Substitutions at the interface between an antibody Fv and a Neisseria gonorrhoeae glycosyltransferase

The starting design was an antibody Fv set against helices and adjoining loops of a glycosyltransferase family 2 protein from Neisseria gonorrhoeae. All structures were computed, so every effect on binding is a prediction rather than a measurement.

Target sequence, possibly one domain of the protein: MQPLVSVLICAYNVEKYFAQSLAAVVGQTWRNLDILIVDDGSTDGTPAIARHFQEQDGRIRIISNPRNLGFI

Starting design: VH: QVQLQQSGAELVKPGASVKLSCKASGYTLTDYAMNWVRQRPEQGLEWIGWIFAKYGVTQYNEKFKGKATLTTDTSSSTAYMQLSRLTSEDSAVYFCARYDEEKDKAYWGQGTLVTVSA VL: DIVMTQSPATLSVTPGDRVSLSCRASQSIRSNLHWYQQKSHESPRLLIKYASSLVSGIPSRFSGSGSGSDFTLSINSVEPEDVGVYYCQNKGYGQGTFGAGTKLELK

A model of the two together, with the target as the first chain:
Amino acid sequence: MQPLVSVLICAYNVEKYFAQSLAAVVGQTWRNLDILIVDDGSTDGTPAIARHFQEQDGRIRIISNPRNLGFI
Amino acid sequence: QVQLQQSGAELVKPGASVKLSCKASGYTLTDYAMNWVRQRPEQGLEWIGWIFAKYGVTQYNEKFKGKATLTTDTSSSTAYMQLSRLTSEDSAVYFCARYDEEKDKAYWGQGTLVTVSA
Amino acid sequence: DIVMTQSPATLSVTPGDRVSLSCRASQSIRSNLHWYQQKSHESPRLLIKYASSLVSGIPSRFSGSGSGSDFTLSINSVEPEDVGVYYCQNKGYGQGTFGAGTKLELK
Repeated sequence: MQPLVSVLICAYNVEKYFAQSLAAVVGQTWRNLDILIVDDGSTDGTPAIARHFQEQDGRIRIISNPRNLGFI
Repeated sequence: QVQLQQSGAELVKPGASVKLSCKASGYTLTDYAMNWVRQRPEQGLEWIGWIFAKYGVTQYNEKFKGKATLTTDTSSSTAYMQLSRLTSEDSAVYFCARYDEEKDKAYWGQGTLVTVSA
Repeated sequence: DIVMTQSPATLSVTPGDRVSLSCRASQSIRSNLHWYQQKSHESPRLLIKYASSLVSGIPSRFSGSGSGSDFTLSINSVEPEDVGVYYCQNKGYGQGTFGAGTKLELK
């Protein structure tokens, strides 16, 4: 049984590269991962990419931070 | 309305390749991953892989690496799966499927029967 | 890799029965488990996502429970239309591994 490895990914406006980066992470031969994506208020397609990968891979969790707190 | 229409049944010889199609309508094919699933007679479902055409990425079940190749043609809104070096163990119904988490709904094609026979 | 074991292989029931179908993972998958129903000559239908979340449009007689490695699909009052095969699917570990299924049939 492989030990659990936690992967923290902080993402901000990285739509150009993010899908390839996530594909590399989820496709690793070390399968016992806990993948936490923190989206720091992206305004591009980054959050959609994160959600699309999460739909395919239950190891992924997403936390979204509103950049300007969304309360204003 | 979302629909996934799959190509017709295939009868092929061992060692051949076949390319199955899954035509999507009612949504933009590139906005969602397309999954492929196999169901052999008297055996359960087996996940083959998914393709996310917008981003040019795929993931495969290790069992199907080298066997299955997933592609898309966005101009015809069609996902494809090529199966190579077929054996009788590849005789099965093959489904395409996608899940829409926002609508909380899974969409499945009707399945394509592939029969590998000498 | 993760092996998903479903039991029983076949369950014979009478309409109105309360039934439970078991799915066990060889390692913890936390709550990354989906349940599907497949009726004869049809494509699979998603019933439960993430172990316990009922999919929109699925009758409330269906429910899911469990986490870690032991999961249960329950039907609190079986109806004749519930006949079919039920599959669990692991959505963790970068895999989409299914169990072998449980056939639900009428006595």

Residues are numbered sequentially along each chain, not by an antibody convention. VH covered the helices. Its Ala33, Asn35 and Trp50 gathered around target Gln56, its Asp31 and Phe52 met target His52, and its Tyr55, Val57 and Gln59 lay along the stretch from target Ala19 to Val26. VH Glu101 sat close to the like-charged target Glu55. VL mainly faced the loops, where its Asn32 and Lys91 hydrogen-bonded to the backbone of target Gly58 and its Tyr93 rested against target Arg31 and Asn32. This design was the first baseline, the running best on which each round was built and against which it was judged.

1. The first round combined VH Trp50 to Thr, VH Tyr55 to Phe and VL Lys91 to His, and predicted binding was far weaker. Trp50 had lain against target Phe53 and Gln56, Tyr55 against target Ala19 and Ile49, and Lys91 had bonded to target Gly58. The variant could not be placed reliably, leaving its contacts unknown. Removing the large indole may have hollowed out the interface, but the three effects could not be separated.

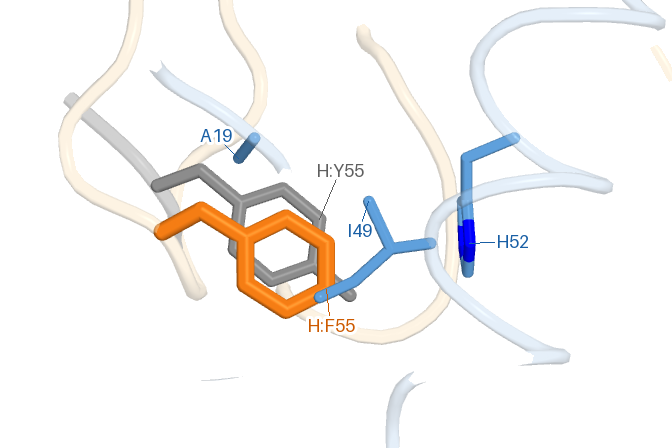
VH Tyr55 to Phe, with the old side chain in gray, the new one in orange, and target Ala19, Ile49 and His52 in blue. The close-ups each come from a single predicted structure, whose polar contacts are dashed; the text counts only contacts that most of the models share.

2. VL Gly94 to Glu left predicted binding about the same. The glycine, in CDR-L3, had only grazed target Arg31, Asp57 and Arg59. Glutamate leaned against Arg31 without forming a salt bridge, an added contact that apparently offered little, and it was not retained.

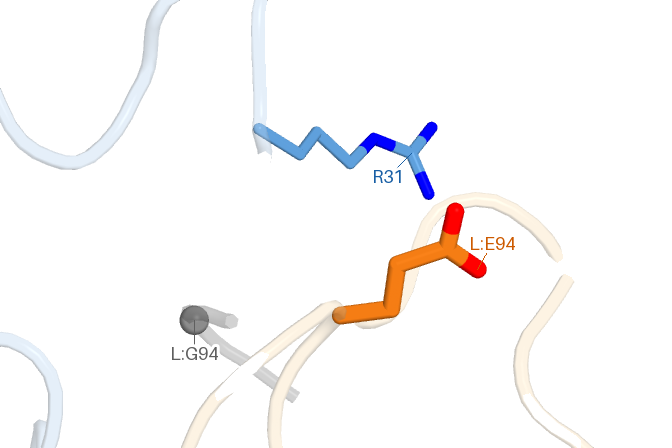
VL Gly94 to Glu beside target Arg31, with the old binder superimposed on the new pose.

3. With VH Asn35 to Arg, VH Tyr99 to Glu and VL Gly94 to Lys, the design ranked lower than the baseline. Arg35 preserved the hydrogen bond to target Gln56, Glu99 remained marginal to target Glu55, and Lys94 reached target Arg31. Elsewhere, VL Arg30 came near target Arg61. Repulsion between these like charges, or crowding by the long side chain at VH position 35, could have contributed.

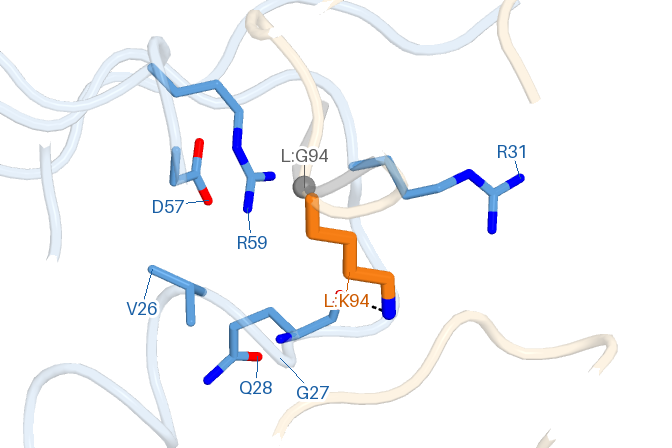
VL Gly94 to Lys, with target residues including Val26, Arg31, Asp57 and Arg59.

4. VH Phe52 to Glu was predicted to impair binding. The CDR-H2 ring had rested on target His52, which the glutamate scarcely reached, and a new contact between VH Val57 and target Phe53 did not compensate. A carboxylate is costly to remove from water, and it probably suited this largely aromatic patch less well than a hydrophobic side chain.

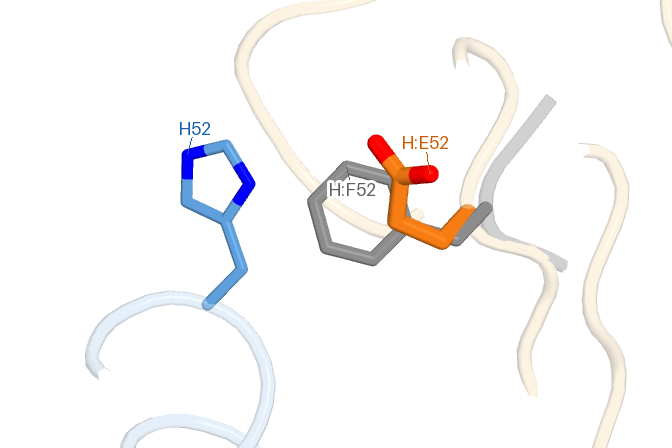
VH Phe52 to Glu next to target His52.

5. VH Val57 to Phe was inferior by the score. Valine had fitted against target Gln20 and Ala23, whereas phenylalanine lay farther along the helix, over Ala23, Val26 and Gly27. The neighboring VH Tyr55 and Gln59 lost their hydrogen bonds to target Gln20 and Ala23, suggesting that the larger side chain displaced CDR-H2 from its seat.

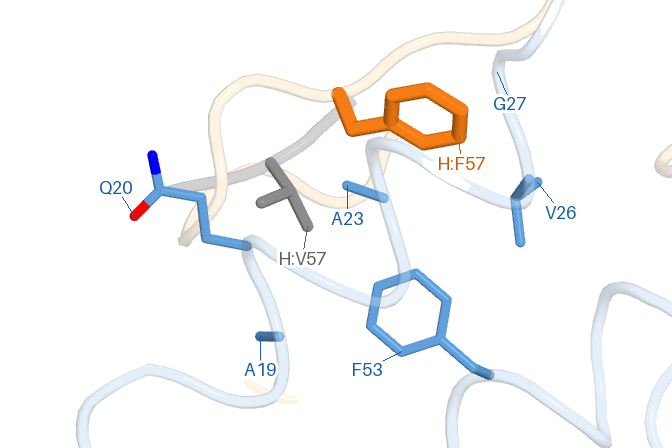
VH Val57 to Phe, with target residues including Gln20, Ala23, Val26 and Gly27.

6. Changing VH Asn35 to Tyr was predicted to diminish binding greatly. The short CDR-H1 amide had hydrogen-bonded to target Gln56, while tyrosine made only glancing contact with it. The bond from the VH Tyr55 backbone to target Gln20 also disappeared. Since arginine had kept the Gln56 bond in a design that still ranked lower, this site probably required compactness as well as hydrogen bonding.

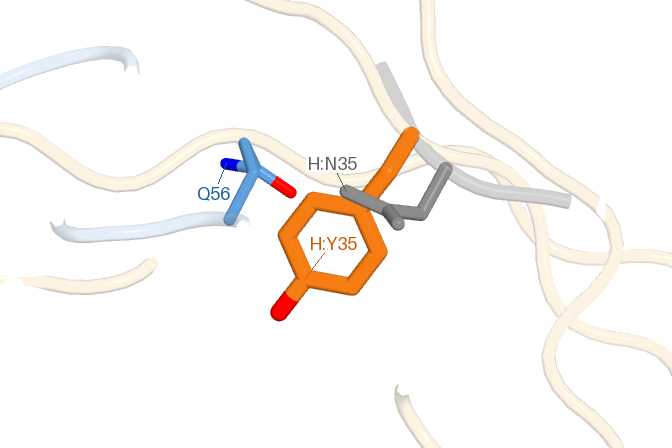
VH Asn35 to Tyr beside target Gln56.

7. Together, VH Tyr99 to Lys, VL Gly92 to Asn and VL Gly94 to Leu ranked about level with the baseline, which was kept. Lys99 gave up the tyrosine's faint contact with target Glu55. In CDR-L3, where both glycines had been peripheral, Asn92 made a backbone hydrogen bond to target Arg59 and Leu94 met target Val26. VL Tyr93 gained contact with target Arg59 but no longer lay against target Asn32, so gains and losses may have cancelled.

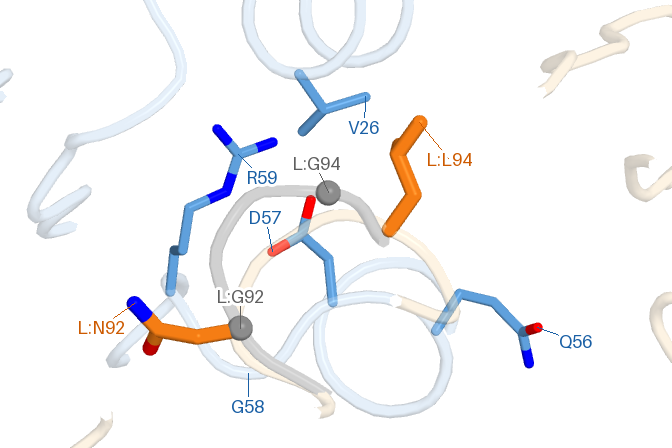
VL Gly94 to Leu and Gly92 to Asn, with target Val26 and Gln56 through Arg59.

8. Predicted binding was essentially unchanged by VL Lys91 to Asn, and the lysine stayed. Both residues made the same backbone-to-backbone hydrogen bond with target Gly58. Such a bond uses no side-chain atoms, which may explain why a small neutral amide could stand in for a long, charged residue.

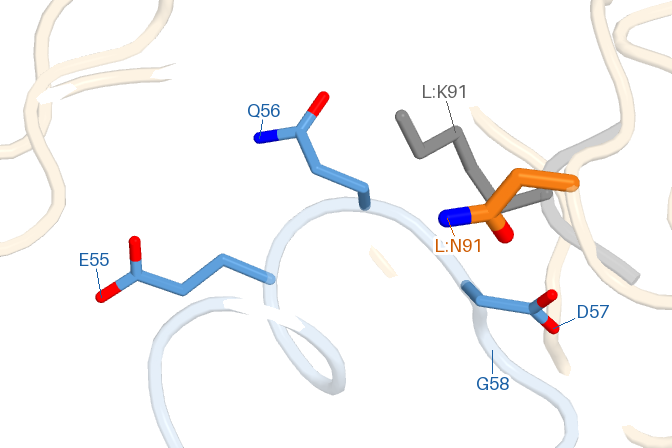
VL Lys91 to Asn, with target Glu55 through Gly58.

9. The combination of VH Tyr55 to Ala, VL Asn32 to Phe and VL Lys91 to Met ranked far lower. Ala55 still touched target Ala19 but lost target Ile49 and the bond to Gln20. Phe32 remained against target Gly58, although its ring could not reproduce the amide's hydrogen bond, while Met91 kept its backbone bond and added contact with target Gln56. The salt bridge between VH Glu62 and target Arg31 also broke. Losses on both chains plausibly added up, with no single substitution shown to be responsible.

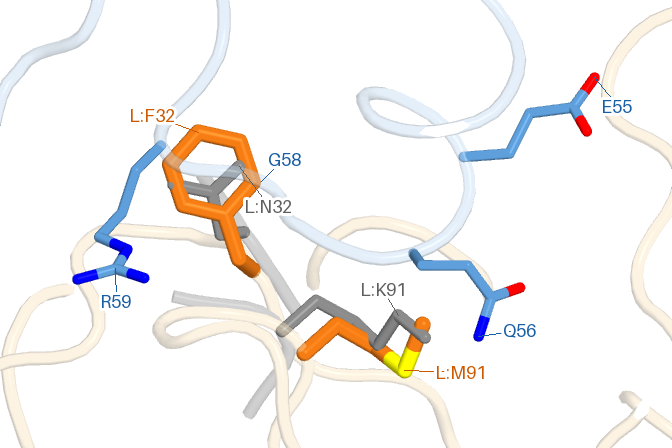
VL Lys91 to Met and Asn32 to Phe, with target Glu55, Gln56, Gly58 and Arg59.

10. Predicted binding was weaker after VH Glu101 to Phe, VL Gly92 to Lys and VL Tyr93 to Arg. Phe101 exchanged the like-charge contact with target Glu55 for a backbone hydrogen bond, but VH Asp100 now approached that acid. Lys92 only skimmed the target, and Arg93 left target Arg31 and Asn32 for Arg59. Although VH Glu102 gained a salt bridge to target Arg51, CDR-H2 lost its bonds to target Gln20 and Ala23, which suggested a costly shift across the interface.

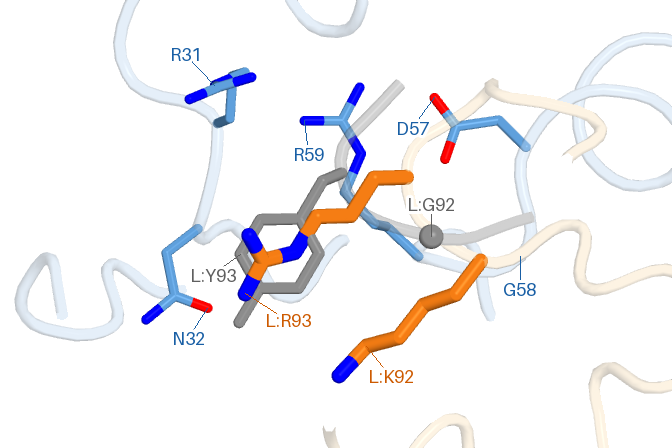
VL Tyr93 to Arg and Gly92 to Lys, with target Arg31, Asn32 and Asp57 through Arg59.

11. VH Val57 to Met ranked lower. Methionine kept contact with target Ala23 and traded Gln20 for Phe53, which VH Trp50 ceased to engage. The hydrogen bonds from VH Tyr55 and Gln59 were lost, just as with phenylalanine in round 5. Even a flexible side chain appeared too large for the space that valine occupied.

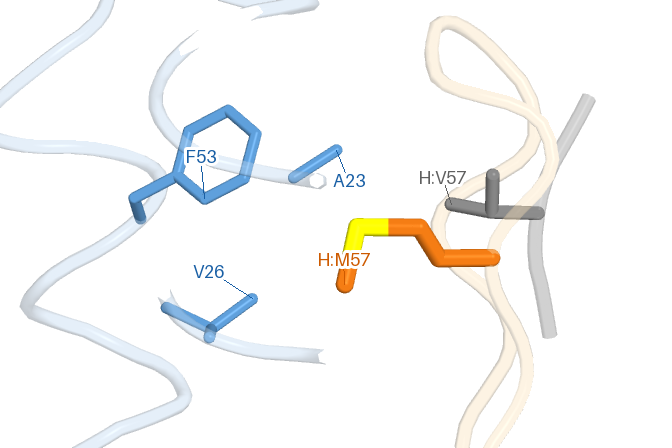
VH Val57 to Met near target Ala23, Val26 and Phe53, with the old binder superimposed on the new pose.

12. VH Lys103 to Arg was predicted to improve binding and was carried into the baseline. Neither residue at this CDR-H3 position held a lasting contact with the target, so the effect was presumably indirect. VH Tyr32 gained contact with target His52, and VL Lys91 with target Gln56, while VH Glu101 moved off target Glu55 and formed a salt bridge with Arg51. These adjustments may have outweighed the approach of VL Arg30 to the like-charged target Arg61.

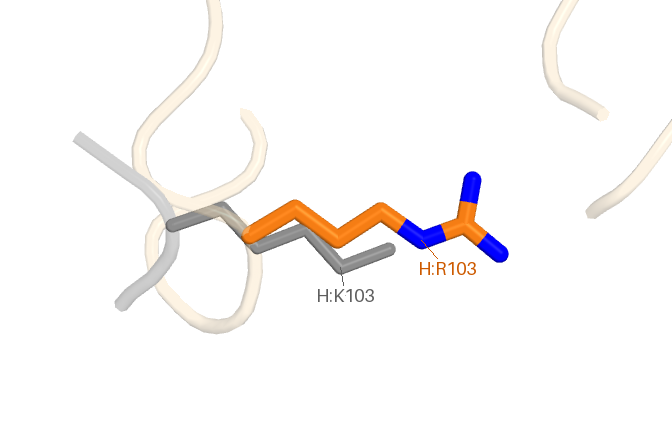
VH Lys103 to Arg, with no target residue near enough to be drawn.

13. Against the new baseline, VH Glu101 to Trp was inferior by the score. Tryptophan lay against target Glu55 and hydrogen-bonded to its backbone, but the salt bridge to target Arg51 was gone. VH Tyr99 also parted from target Glu55, and VH Gln59 from target Ala23 and Val26. The same Gln59 contacts had been lost when phenylalanine occupied position 101, so a bulky ring here may have disturbed the seating of VH.

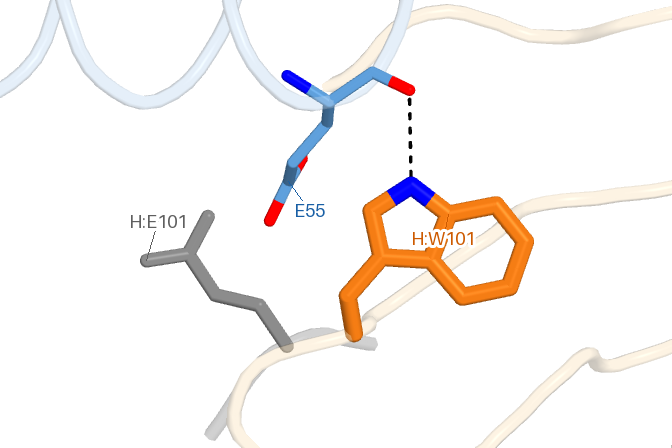
VH Glu101 to Trp beside target Glu55, with the old binder superimposed on the new pose.

14. VH Tyr99 to Trp was predicted to diminish binding. In this baseline the CDR-H3 tyrosine sat against target Glu55, whereas tryptophan merely brushed Glu55 and Gln56. VH Tyr32 lost target His52, and VH Phe52 lost target Phe53 and Gln56. The wider ring seemed to loosen nearby packing while supplying little of its own.

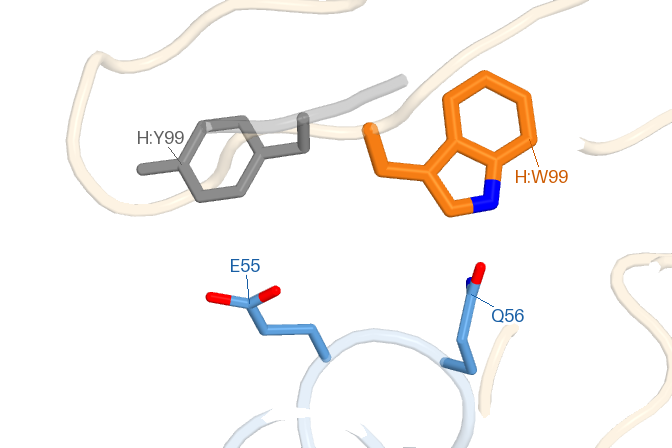
VH Tyr99 to Trp, with target Glu55 and Gln56.

15. A variant carrying VH Asp31 to Gly, VH Tyr55 to Lys and VL Tyr93 to Leu had far weaker predicted binding. Gly31 retained the backbone bond to target His52, and Leu93 contacted target Arg31 in place of Asn32. Lys55 bonded to the backbone of target Lys16, abandoning the tyrosine's packing with Ala19 and Ile49 and its bonds to Gln20 and His52. The VH Glu101 salt bridge was also lost. Removal of Tyr55, shared with round 9, was a likely contributor, though it was not tested alone.

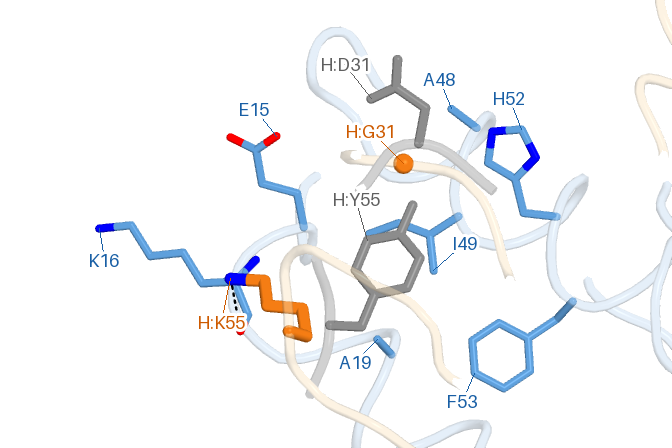
VH Tyr55 to Lys and Asp31 to Gly, with target residues including Lys16, Ala19, Ile49 and His52.

16. VH Phe52 to Ile, VL Tyr50 to Glu and VL Gly96 to Ser were together predicted to boost binding, and all three entered the baseline. Their own contacts did not explain the gain. Ile52 only grazed target His52, where phenylalanine had engaged His52, Phe53 and Gln56. Glu50 lost the tyrosine's slight contact with target Gln54 and Glu55, and Ser96, like the glycine, had no stable target partner. However, VH Tyr32 gained target Glu55, and VH Val57 gained target Ala19 and Phe53, so the set may have let neighboring residues settle closer.

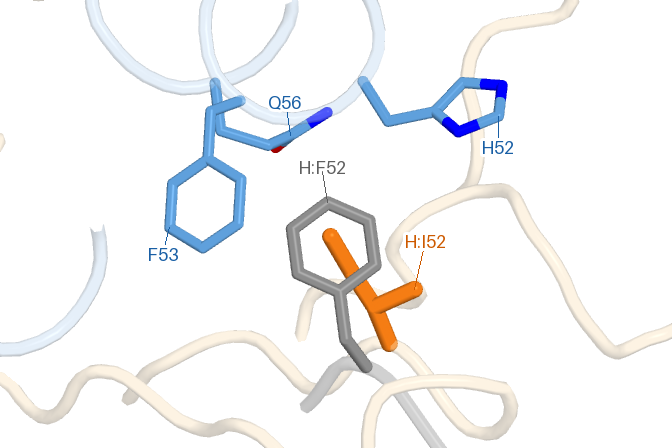
VH Phe52 to Ile, with target His52, Phe53 and Gln56.

17. VL Lys91 to His, now made alone, was predicted to impair binding. By this stage the lysine hydrogen-bonded to the backbone of target Glu55 and lay along Gln56. Histidine kept only the main-chain bond with target Gly58. Asparagine had been tolerated in round 8, so either the lysine's added contacts had since become useful or a rigid ring fitted less well than a small amide.

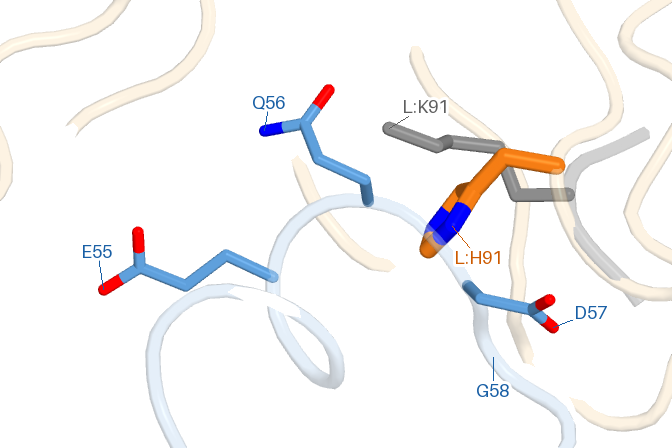
VL Lys91 to His, with target Glu55 through Gly58.

18. VH Glu101 to Gln made no appreciable difference to predicted binding and was not adopted. In this baseline the glutamate again lay beside target Glu55. Glutamine preserved that contact without the like charge, while VH Val57 lost target Gln20. Either the repulsion was mild or its relief was offset by that loss.

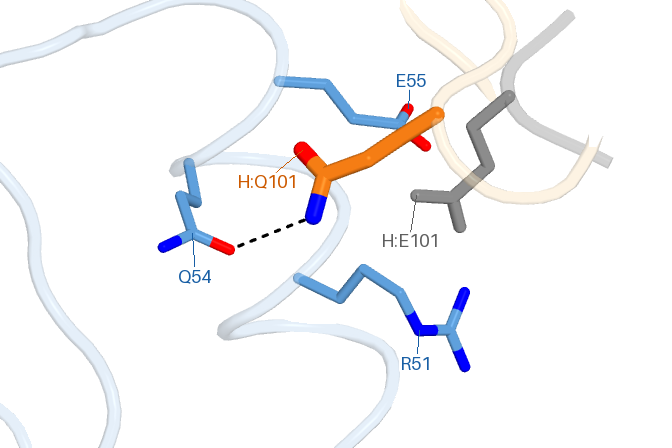
VH Glu101 to Gln, with target Arg51, Gln54 and Glu55.

The best design overall was that of round 16, carrying VH Phe52 to Ile, VH Lys103 to Arg, VL Tyr50 to Glu and VL Gly96 to Ser. It ranked far higher than the starting design, and its interface was predicted with confidence.

Final design: VH: QVQLQQSGAELVKPGASVKLSCKASGYTLTDYAMNWVRQRPEQGLEWIGWIIAKYGVTQYNEKFKGKATLTTDTSSSTAYMQLSRLTSEDSAVYFCARYDEERDKAYWGQGTLVTVSA VL: DIVMTQSPATLSVTPGDRVSLSCRASQSIRSNLHWYQQKSHESPRLLIKEASSLVSGIPSRFSGSGSGSDFTLSINSVEPEDVGVYYCQNKGYGQSTFGAGTKLELK

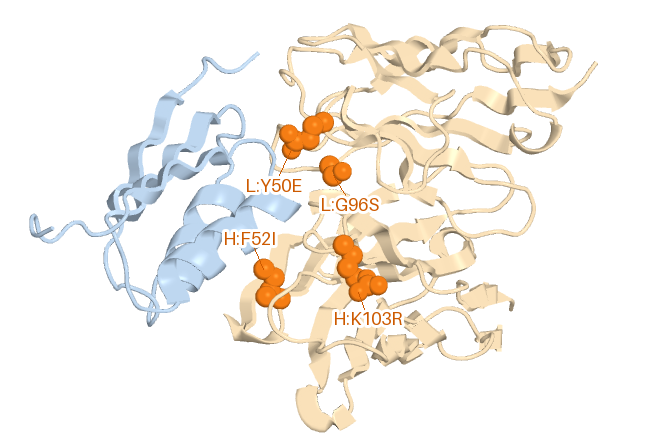
The whole final complex, with the target in pale blue, the binder in pale orange and the side chains that differ from the start as orange spheres.

For this target, the predictions favored preserving the main contacts, and the gains came from substitutions that themselves touched the target little or not at all. Target Gln56 and Phe53 were best served by a compact hydrogen-bonding amide at VH 35 and, on less direct evidence, a large aromatic at VH 50. The helical surface around target Ala19, Ala23, Ile49 and His52 suited tyrosine at VH 55, offering both a ring and hydrogen bonds, beside a small hydrophobic residue at VH 57 that left VH Gln59 within bonding reach. On the loops, the favored design held target Gly58 through the amide of VL Asn32 and the backbone of VL Lys91, and target Arg31 through VL Tyr93, VL Gln95 and the acidic VH Glu62. Arginine was preferred at VH 103, while VH Ile52, VL Glu50 and VL Ser96 were supported only as a set.

The predictions disfavored added bulk at VH 35, 57, 99 and 101, an acid at VH 52, histidine at VL 91, and every combination that removed VH Tyr55. A new local contact was generally a poor exchange when it cost the hydrogen bonds between CDR-H2 and target Gln20 and Ala23.